# Mutating a minibinder against BlaI

The target is BlaI, a transcriptional regulator from Actinomycetota; the sequence here may cover just one domain.

Target sequence: MRRMNGLGDLERAVMDTLWASPTPQTVRQVHEALSRDRSLAYTTVMTVLQRLAKKNLVTQIRDDRAHKYVPTHPREDLVASLMVDALSEADAPGSRHAALVSFVGRVGADEAEALRNALDELEAARGSSDTR

Starting binder, 73 residues: SVEDLIMELLALMDKHYPEAEAEGNEELLDIIEEFMEEFFEELENNEDDEEWLKKQMKKLEELIEEYEKRQQQ

Backbone model:
């Protein structure tokens, strides 16, 4: 299976569980959520959470009774990283430009307007920086 | 080896946890979970320490035995 986001399938499943959860989760809560349709050892879930913590993808909250875990960053940050990684697959200098043009041609009107606004904000920030 | 001891300890934890879970034994689940959290927190600093690993196995066994003794009262 291809790893599209630098995360294995189980690591991604853990992140998805945490991003969907409104509150910090214990290992038991993550294990219960993932075990509904697959057989998983509790120690496997614990190991994955420790690995994600080392990658700074989850943050451990210390508690007297049980440690809890939250995503370090919103899901949007991972999605943005995936988009940048996909763009980097372009082999030649001109290929990135062509990929961006193709992408812009495929997005909906709402996304195109969001992109335009983001670019306008970026240009405004650079203009401010240039003037001091 | 150290790797064999770690795998043995993980297997022991993975044996007891599903058994407690199937019985709905919340107290025993809490005991095992607290042990596992301490174990994983300290493991990175003790990965090459066979004596520490053997002590962890005995500690888990003793926690379960202490629980079982309390159930006989």
């Amino acid at each position: 299976m291809r790893r599209m986001n630098g995360l294995g399938d189980l690591e991604r499943a853990v992140m998805d569980t945490l991003w969907a959860s409104p509150t910090p989760q214990t290992v038991r809560q993550v294990h219960e959520a993932l075990s509904r349709d697959r057989s998983l050892a509790y120690t496997t879930v614990m190991t994955v959470l420790q690995r994600l913590a080392k990658k700074n993808l989850v943050t451990q909250i210390r508690d007297d009774r049980a440690h809890k875990y939250v995503p370090t960053h919103p899901r949007e940050d991972l999605v943005a990283s995936l988009m940048v990684d996909a763009l980097s697959e372009a082999d030649a200098p001109g290929s990135r430009h062509a990929a961006l043009v193709s992408f812009v041609g495929r997005v909906g009107a709402d996304e195109a307007e969001a992109l335009r606004n983001a670019l306008d904000e970026l240009e405004a920030a650079r203009g401010s920086s240039d003037t001091r | 080896s150290v790797e064999d001891l770690i795998m043995e300890l993980l297997a022991l934890m993975d044996k007891h946890y599903p058994e407690a879970e199937a019985e709905g034994n919340e107290e025993l689940l809490d005991i095992i979970e607290e042990f596992m959290e301490e174990f994983f927190e300290e493991l990175e600093n003790n990965e090459d320490d066979e004596e520490w690993l053997k002590k962890q196995m005995k500690k888990l066994e003793e926690l379960i035995e202490e629980y079982e003794k309390r159930q006989q009262q």

The site combines a helical surface, carrying target R28, Y42, T43 and M46, with a loop carrying R62 and H67. The binder meets it with two helices. All effects on binding here are inferred from computed structures of the complex, and none is measured. Each round mutates the best design so far, called the baseline.

## Round 1: E44S

Q: Would E44S change how the binder holds BlaI?

A: No, predicted binding is essentially the same. In binder helix 2, E44 only grazes target K54, and S44 has no lasting partner, so there seems little to lose. The baseline keeps E44.

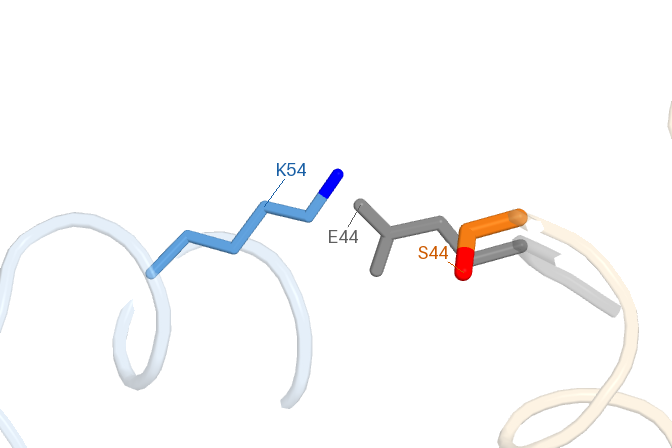
E44S near target K54, with the old side chain gray, the new one orange and the target blue. These views use one predicted model apiece and draw its polar contacts as dashes; the text follows the consensus of the predictions, so the two can differ.

## Round 2: E33Y/E37L

Q: How would binding shift with E33Y/E37L?

A: It would likely weaken greatly. In helix 2, E33 forms a salt bridge with target R28 and rests against Y42, while binder E37 touches target M46 and hydrogen-bonds to the H67 backbone. The variant cannot be placed reliably, perhaps because both carboxylates are gone. Neither mutation is kept.

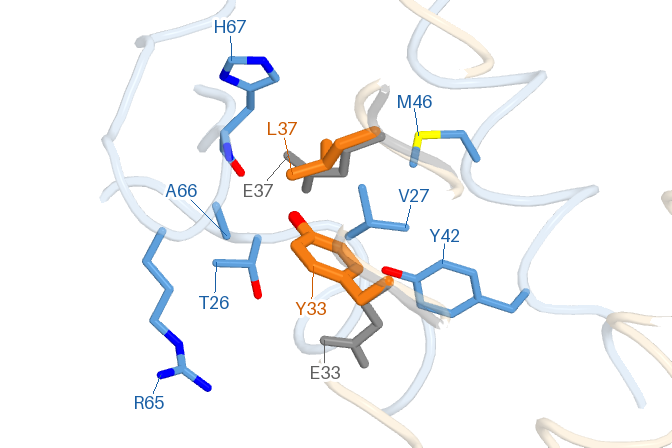
E33Y/E37L overlaid on the baseline pose, near target Y42, M46 and H67.

## Round 3: E34S/E37Q

Q: Does E34S/E37Q make the binder stick better?

A: Yes, predicted binding improves, and both mutations enter the baseline. Binder Q37 gives up target M46 but hydrogen-bonds to the backbone of D63 and D64 as well as H67. Unlike glutamate, its amide can donate hydrogen bonds, which may suit this loop. Binder E41 gains contact with target H67, and position 34, previously without a partner, now brushes target R65.

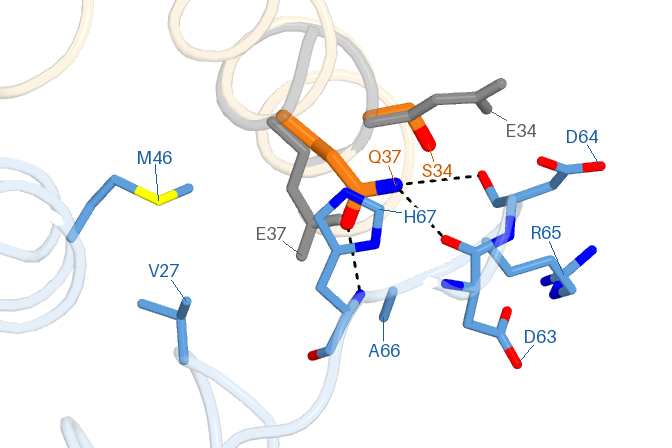
E34S/E37Q beside the target loop from D63 to H67.

## Round 4: E41D

Q: Would the binder hold on any differently with E41D?

A: Yes, more strongly in the prediction, so D41 is carried forward. Both acids reach from helix 2 to form a salt bridge with target R62 and a hydrogen bond with H67. These unchanged contacts do not explain the gain.

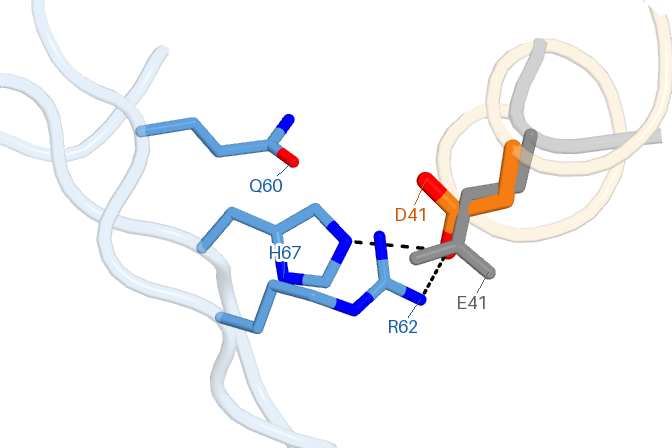
E41D with target Q60, R62 and H67.

## Round 5: Q37E

Q: What happens to binding if the binder takes on Q37E?

A: It probably weakens. Glutamate lies against target M46 and H67 but loses the hydrogen bonds to the loop backbone, and binder D41 stops packing against H67. Because S34 remains, this reversal isolates the value of the amide. Q37 stays.

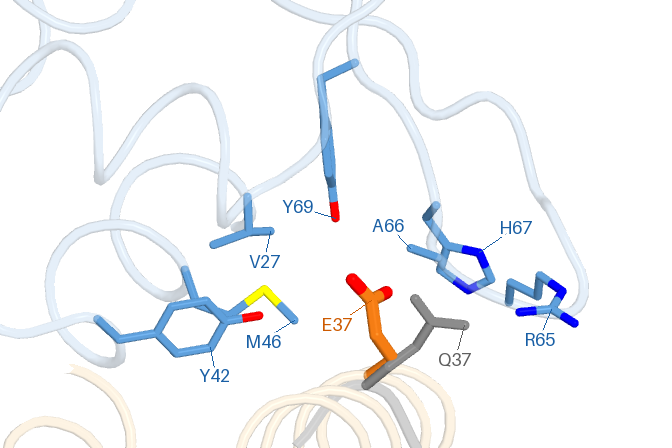
Q37E among target M46, A66 and H67.

## Round 6: D14T

Q: Does D14T improve the grip on BlaI?

A: No, modelled binding worsens. In helix 1, D14 nestles against target A41 and T43 and hydrogen-bonds to T43. Threonine keeps only the hydrogen bond, and binder L29 loses touch with target R28. That bond alone seems insufficient, so D14 stays.

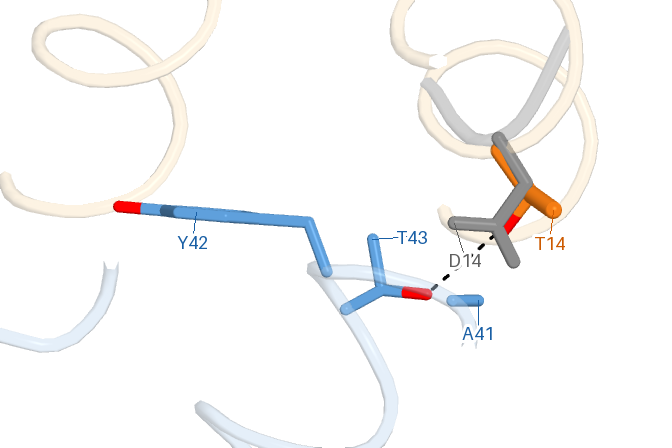
D14T beside target A41, Y42 and T43.

## Round 7: E33V/Q37R

Q: Would an E33V/Q37R variant bind differently from the baseline?

A: Yes, far more weakly by prediction, and it is dropped. No dependable arrangement emerges. Valine cannot replace the salt bridge from binder E33 to target R28, and arginine may be too long and too positive for the target loop that glutamine binds.

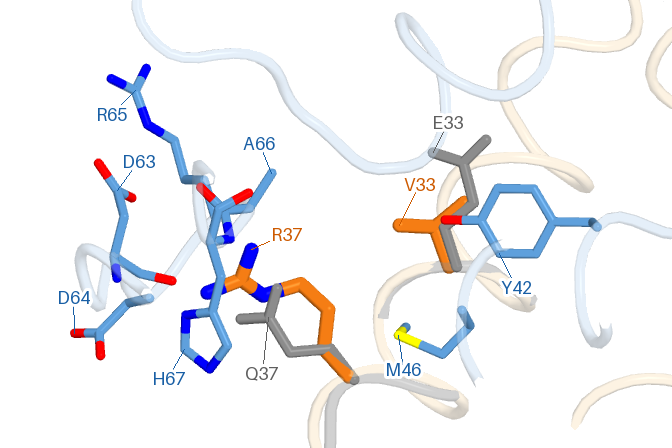
E33V/Q37R overlaid on the baseline pose, near target Y42 and D63 to H67.

## Round 8: Y17K/E33Q

Q: How would binding respond to Y17K/E33Q?

A: It would likely fall sharply, so the baseline stands. Binder Y17, in helix 1, and E33 both lean on target Y42. The variant's placement is uncertain, but losing an aromatic ring and making the surface more positive near target R28 could both hurt.

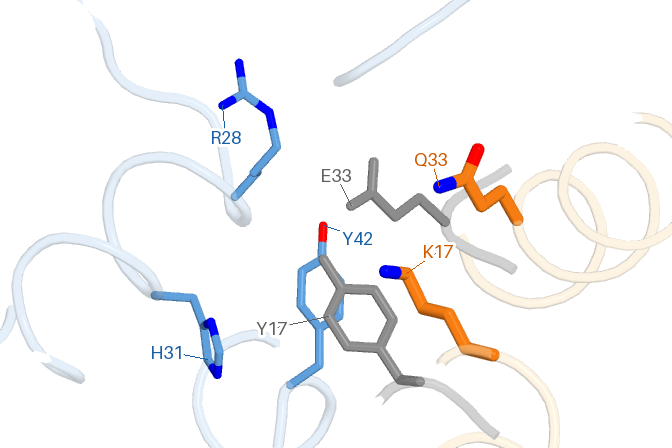
Y17K/E33Q with target R28, H31 and Y42.

## Round 9: D14V/Q37N

Q: Does D14V/Q37N help the binder stick?

A: No, predicted binding is much worse, with no trustworthy pose. Valine cannot supply aspartate's hydrogen bond to target T43, and asparagine, although an amide, may fall short of the loop backbone that glutamine reaches. Both are discarded.

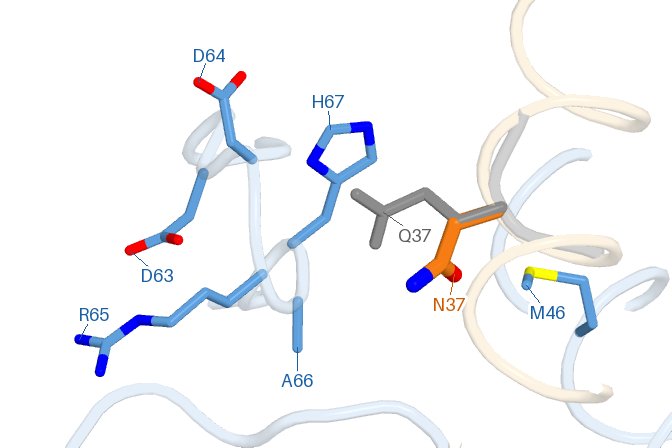
Q37N overlaid on the baseline pose, near target M46 and D63 to H67.

## Round 10: D14Y/F40M

Q: Would D14Y/F40M alter binding?

A: Yes, it is expected to be far weaker, and neither is kept. Binder Y14 touches target A41 but loses T43, and binder M36 parts from target Y42. In helix 2, M40 meets target M46 and Q50 as phenylalanine does. The contacts cast suspicion on position 14, though neither mutation is tested alone.

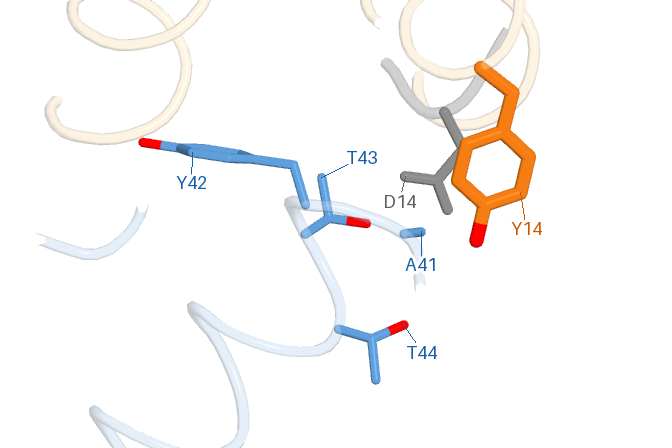
D14Y beside target A41 to T44.

## Round 11: M13Y/E33W

Q: Which way would M13Y/E33W move binding?

A: Probably steeply down, leaving the baseline unchanged. Binder M13, in helix 1, sits against target T43, while binder E33 pairs with target R28. The variant finds no convincing pose; its large rings may crowd the interface, and tryptophan offers no charge.

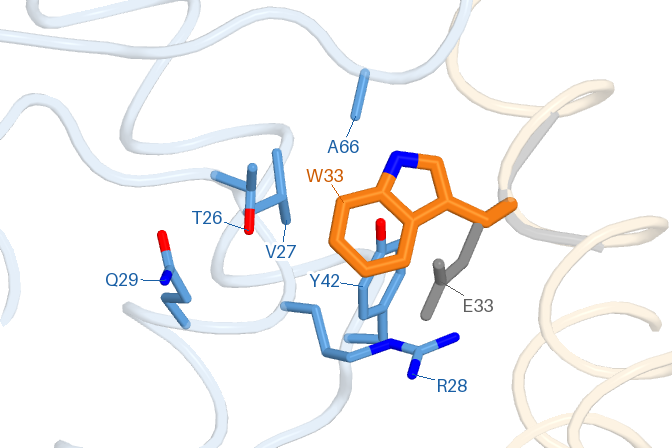
E33W overlaid on the baseline pose, near target R28 and Y42.

## Round 12: E21Q/M36K

Q: Does E21Q/M36K give a tighter complex?

A: No, computed binding is far worse, and the pair is dropped. Binder E21, in helix 1, only skims target H31, whereas binder M36, in helix 2, lies among target Y42, T43 and M46. The new pose is unreliable, but burying lysine's charge there is plausibly costly.

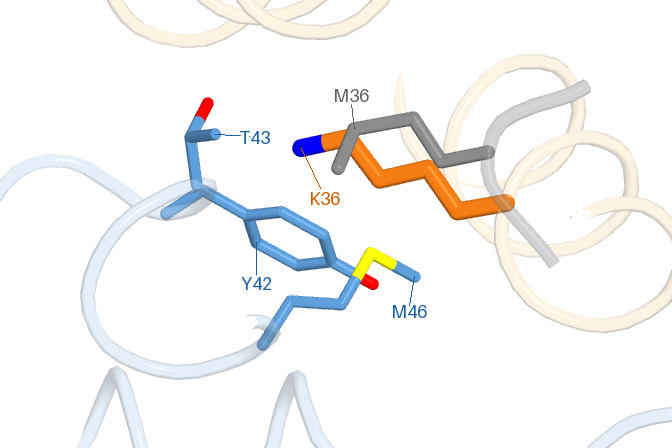
M36K with target Y42, T43 and M46.

## Round 13: M36A/E47P

Q: Would M36A/E47P make any difference to binding?

A: Yes, predicted binding is stronger, and both join the baseline. Binder A36 keeps target M46 but lets go of Y42 and T43. Position 47, in a binder loop, has no persistent target contact before or after. Alanine might relieve crowding, or proline might stiffen the loop; the contacts do not settle it.

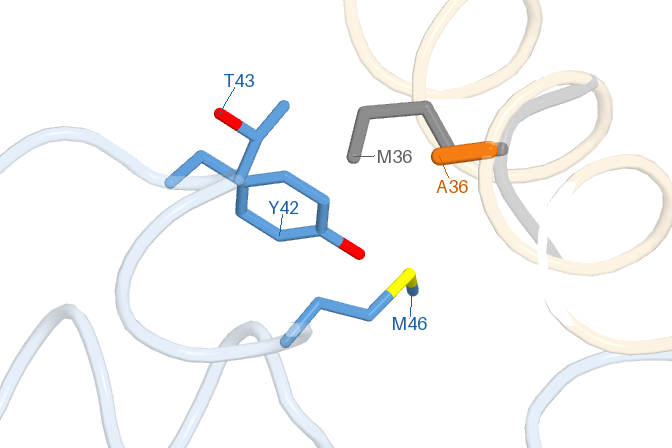
M36A with target Y42, T43 and M46.

## Round 14: M13Y

Q: How would binding shift with M13Y alone?

A: It would likely weaken greatly. Tyrosine touches target T43 as methionine does, but neighboring binder D14 loses its packing against target A41 and T43. The rigid ring may disturb the seating of helix 1, which could also have mattered in round 11. M13 stays.

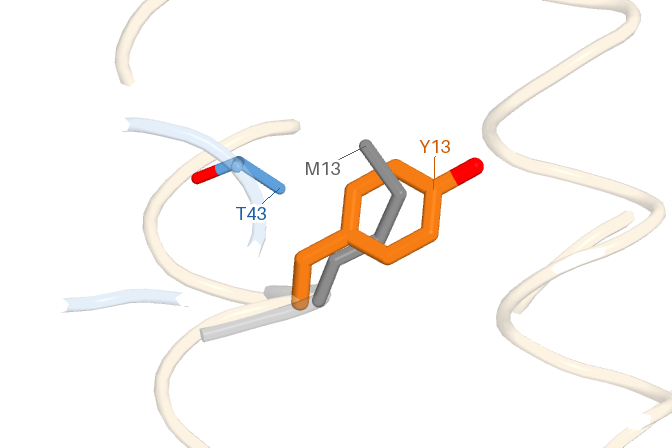
M13Y beside target T43.

## Round 15: E33S/A36Y

Q: Does the binder stick better with E33S/A36Y?

A: No, it is predicted to bind far worse and cannot be positioned with confidence. Serine removes the charge facing target R28, and tyrosine may overfill the space where alanine meets target M46. The baseline stands.

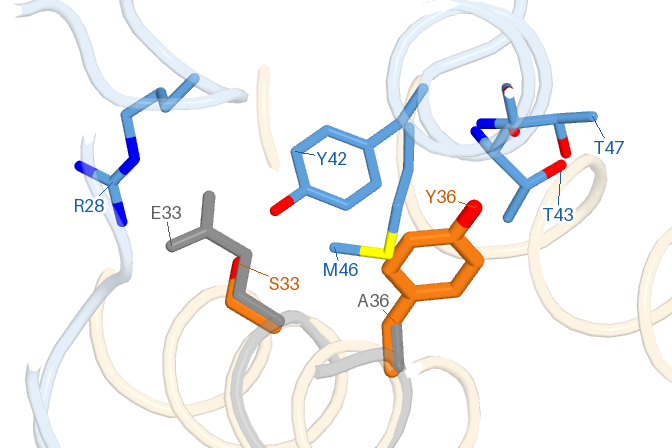
E33S/A36Y overlaid on the baseline pose, near target R28, Y42 and M46.

## Round 16: E33K/Q37E

Q: Would E33K/Q37E change the hold on BlaI?

A: Yes, the modelled hold is much weaker, with no credible pose, and neither is kept. Lysine probably repels target R28, which glutamate attracts, and Q37E removes the loop-binding amide, already costly by itself in round 5.

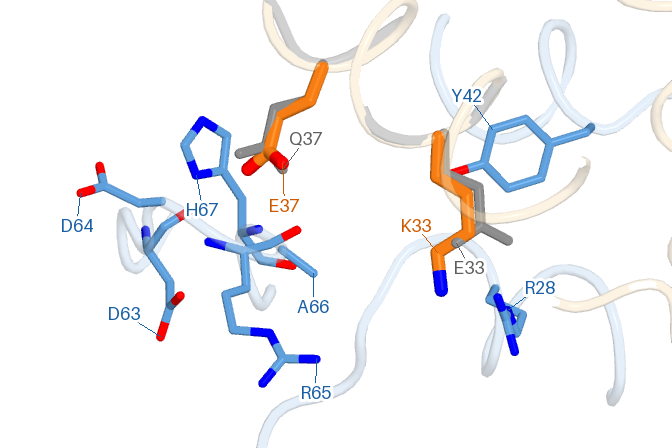
E33K/Q37E overlaid on the baseline pose, near target R28 and D63 to H67.

## Round 17: E33V/A36W

Q: What would E33V/A36W do to binding?

A: It would probably weaken severely, so the baseline remains. The geometry is uncertain, but valine cannot form the salt bridge with target R28, and tryptophan may not fit alanine's place beside target M46.

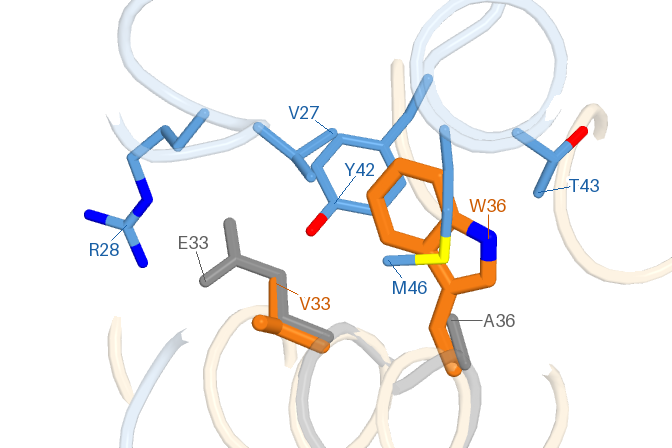
E33V/A36W overlaid on the baseline pose, near target R28, Y42 and M46.

## Round 18: Q37W/D41I

Q: Does Q37W/D41I strengthen binding?

A: No, predicted binding is far worse, and both are discarded. Without the polar groups that hold the target loop, the binder shifts. Its W37 meets target Q50, A53, Q60 and Y69, and its I41 meets Q50. Helix 1 gains contacts with target Y42 and M46, but binder D30 and E33 lose their salt bridges to target R28. The new packing apparently cannot compensate.

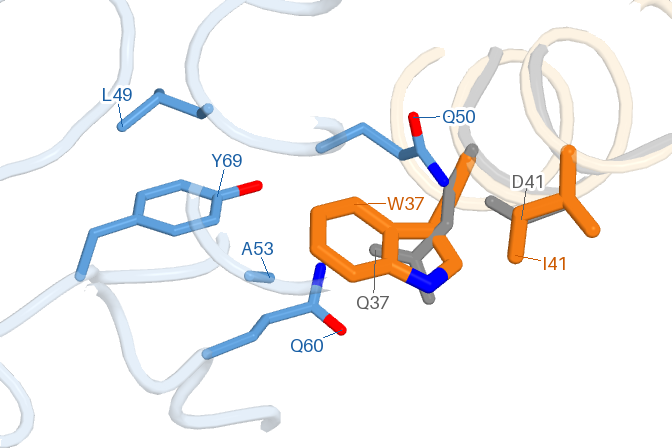
Q37W/D41I with the old binder overlaid on the new pose, near target Q50, A53, Q60 and Y69.

## The resulting design

The best design carries E34S/M36A/E37Q/E41D/E47P. It is predicted to bind far better than the start, with a confidently modelled interface.

Final sequence: SVEDLIMELLALMDKHYPEAEAEGNEELLDIIESFAQEFFDELENNPDDEEWLKKQMKKLEELIEEYEKRQQQ

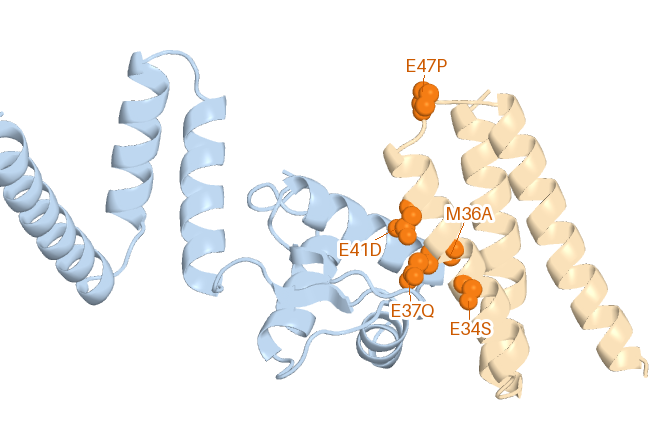
The final complex, with the target pale blue, the binder pale orange and side chains that differ from the start as orange spheres.

## What BlaI wants from a binder

At the target loop, the predictions favor polar groups of suitable reach: glutamine at binder position 37 for the backbone of target D63, D64 and H67, and aspartate over glutamate at binder position 41 for target R62 and H67.

Around target R28 they favor acids, supplied by binder E26, D30 and E33. Every variant replacing E33 fares far worse, although each also carries another mutation.

On the helical surface, binder D14 hydrogen-bonds to target T43, with binder L10 and M13 packed alongside. Aromatic binder Y17 covers target H31 and Y42, and binder F40 covers target M46, T47 and Q50. A small alanine at binder position 36 is favored, at least together with P47.

The predictions argue against tyrosine at binder position 13, threonine at 14 and glutamate at 37. Paired mutations also warn, less conclusively, against charge or large rings at 36 and against hydrophobic replacements at 14, 37 and 41.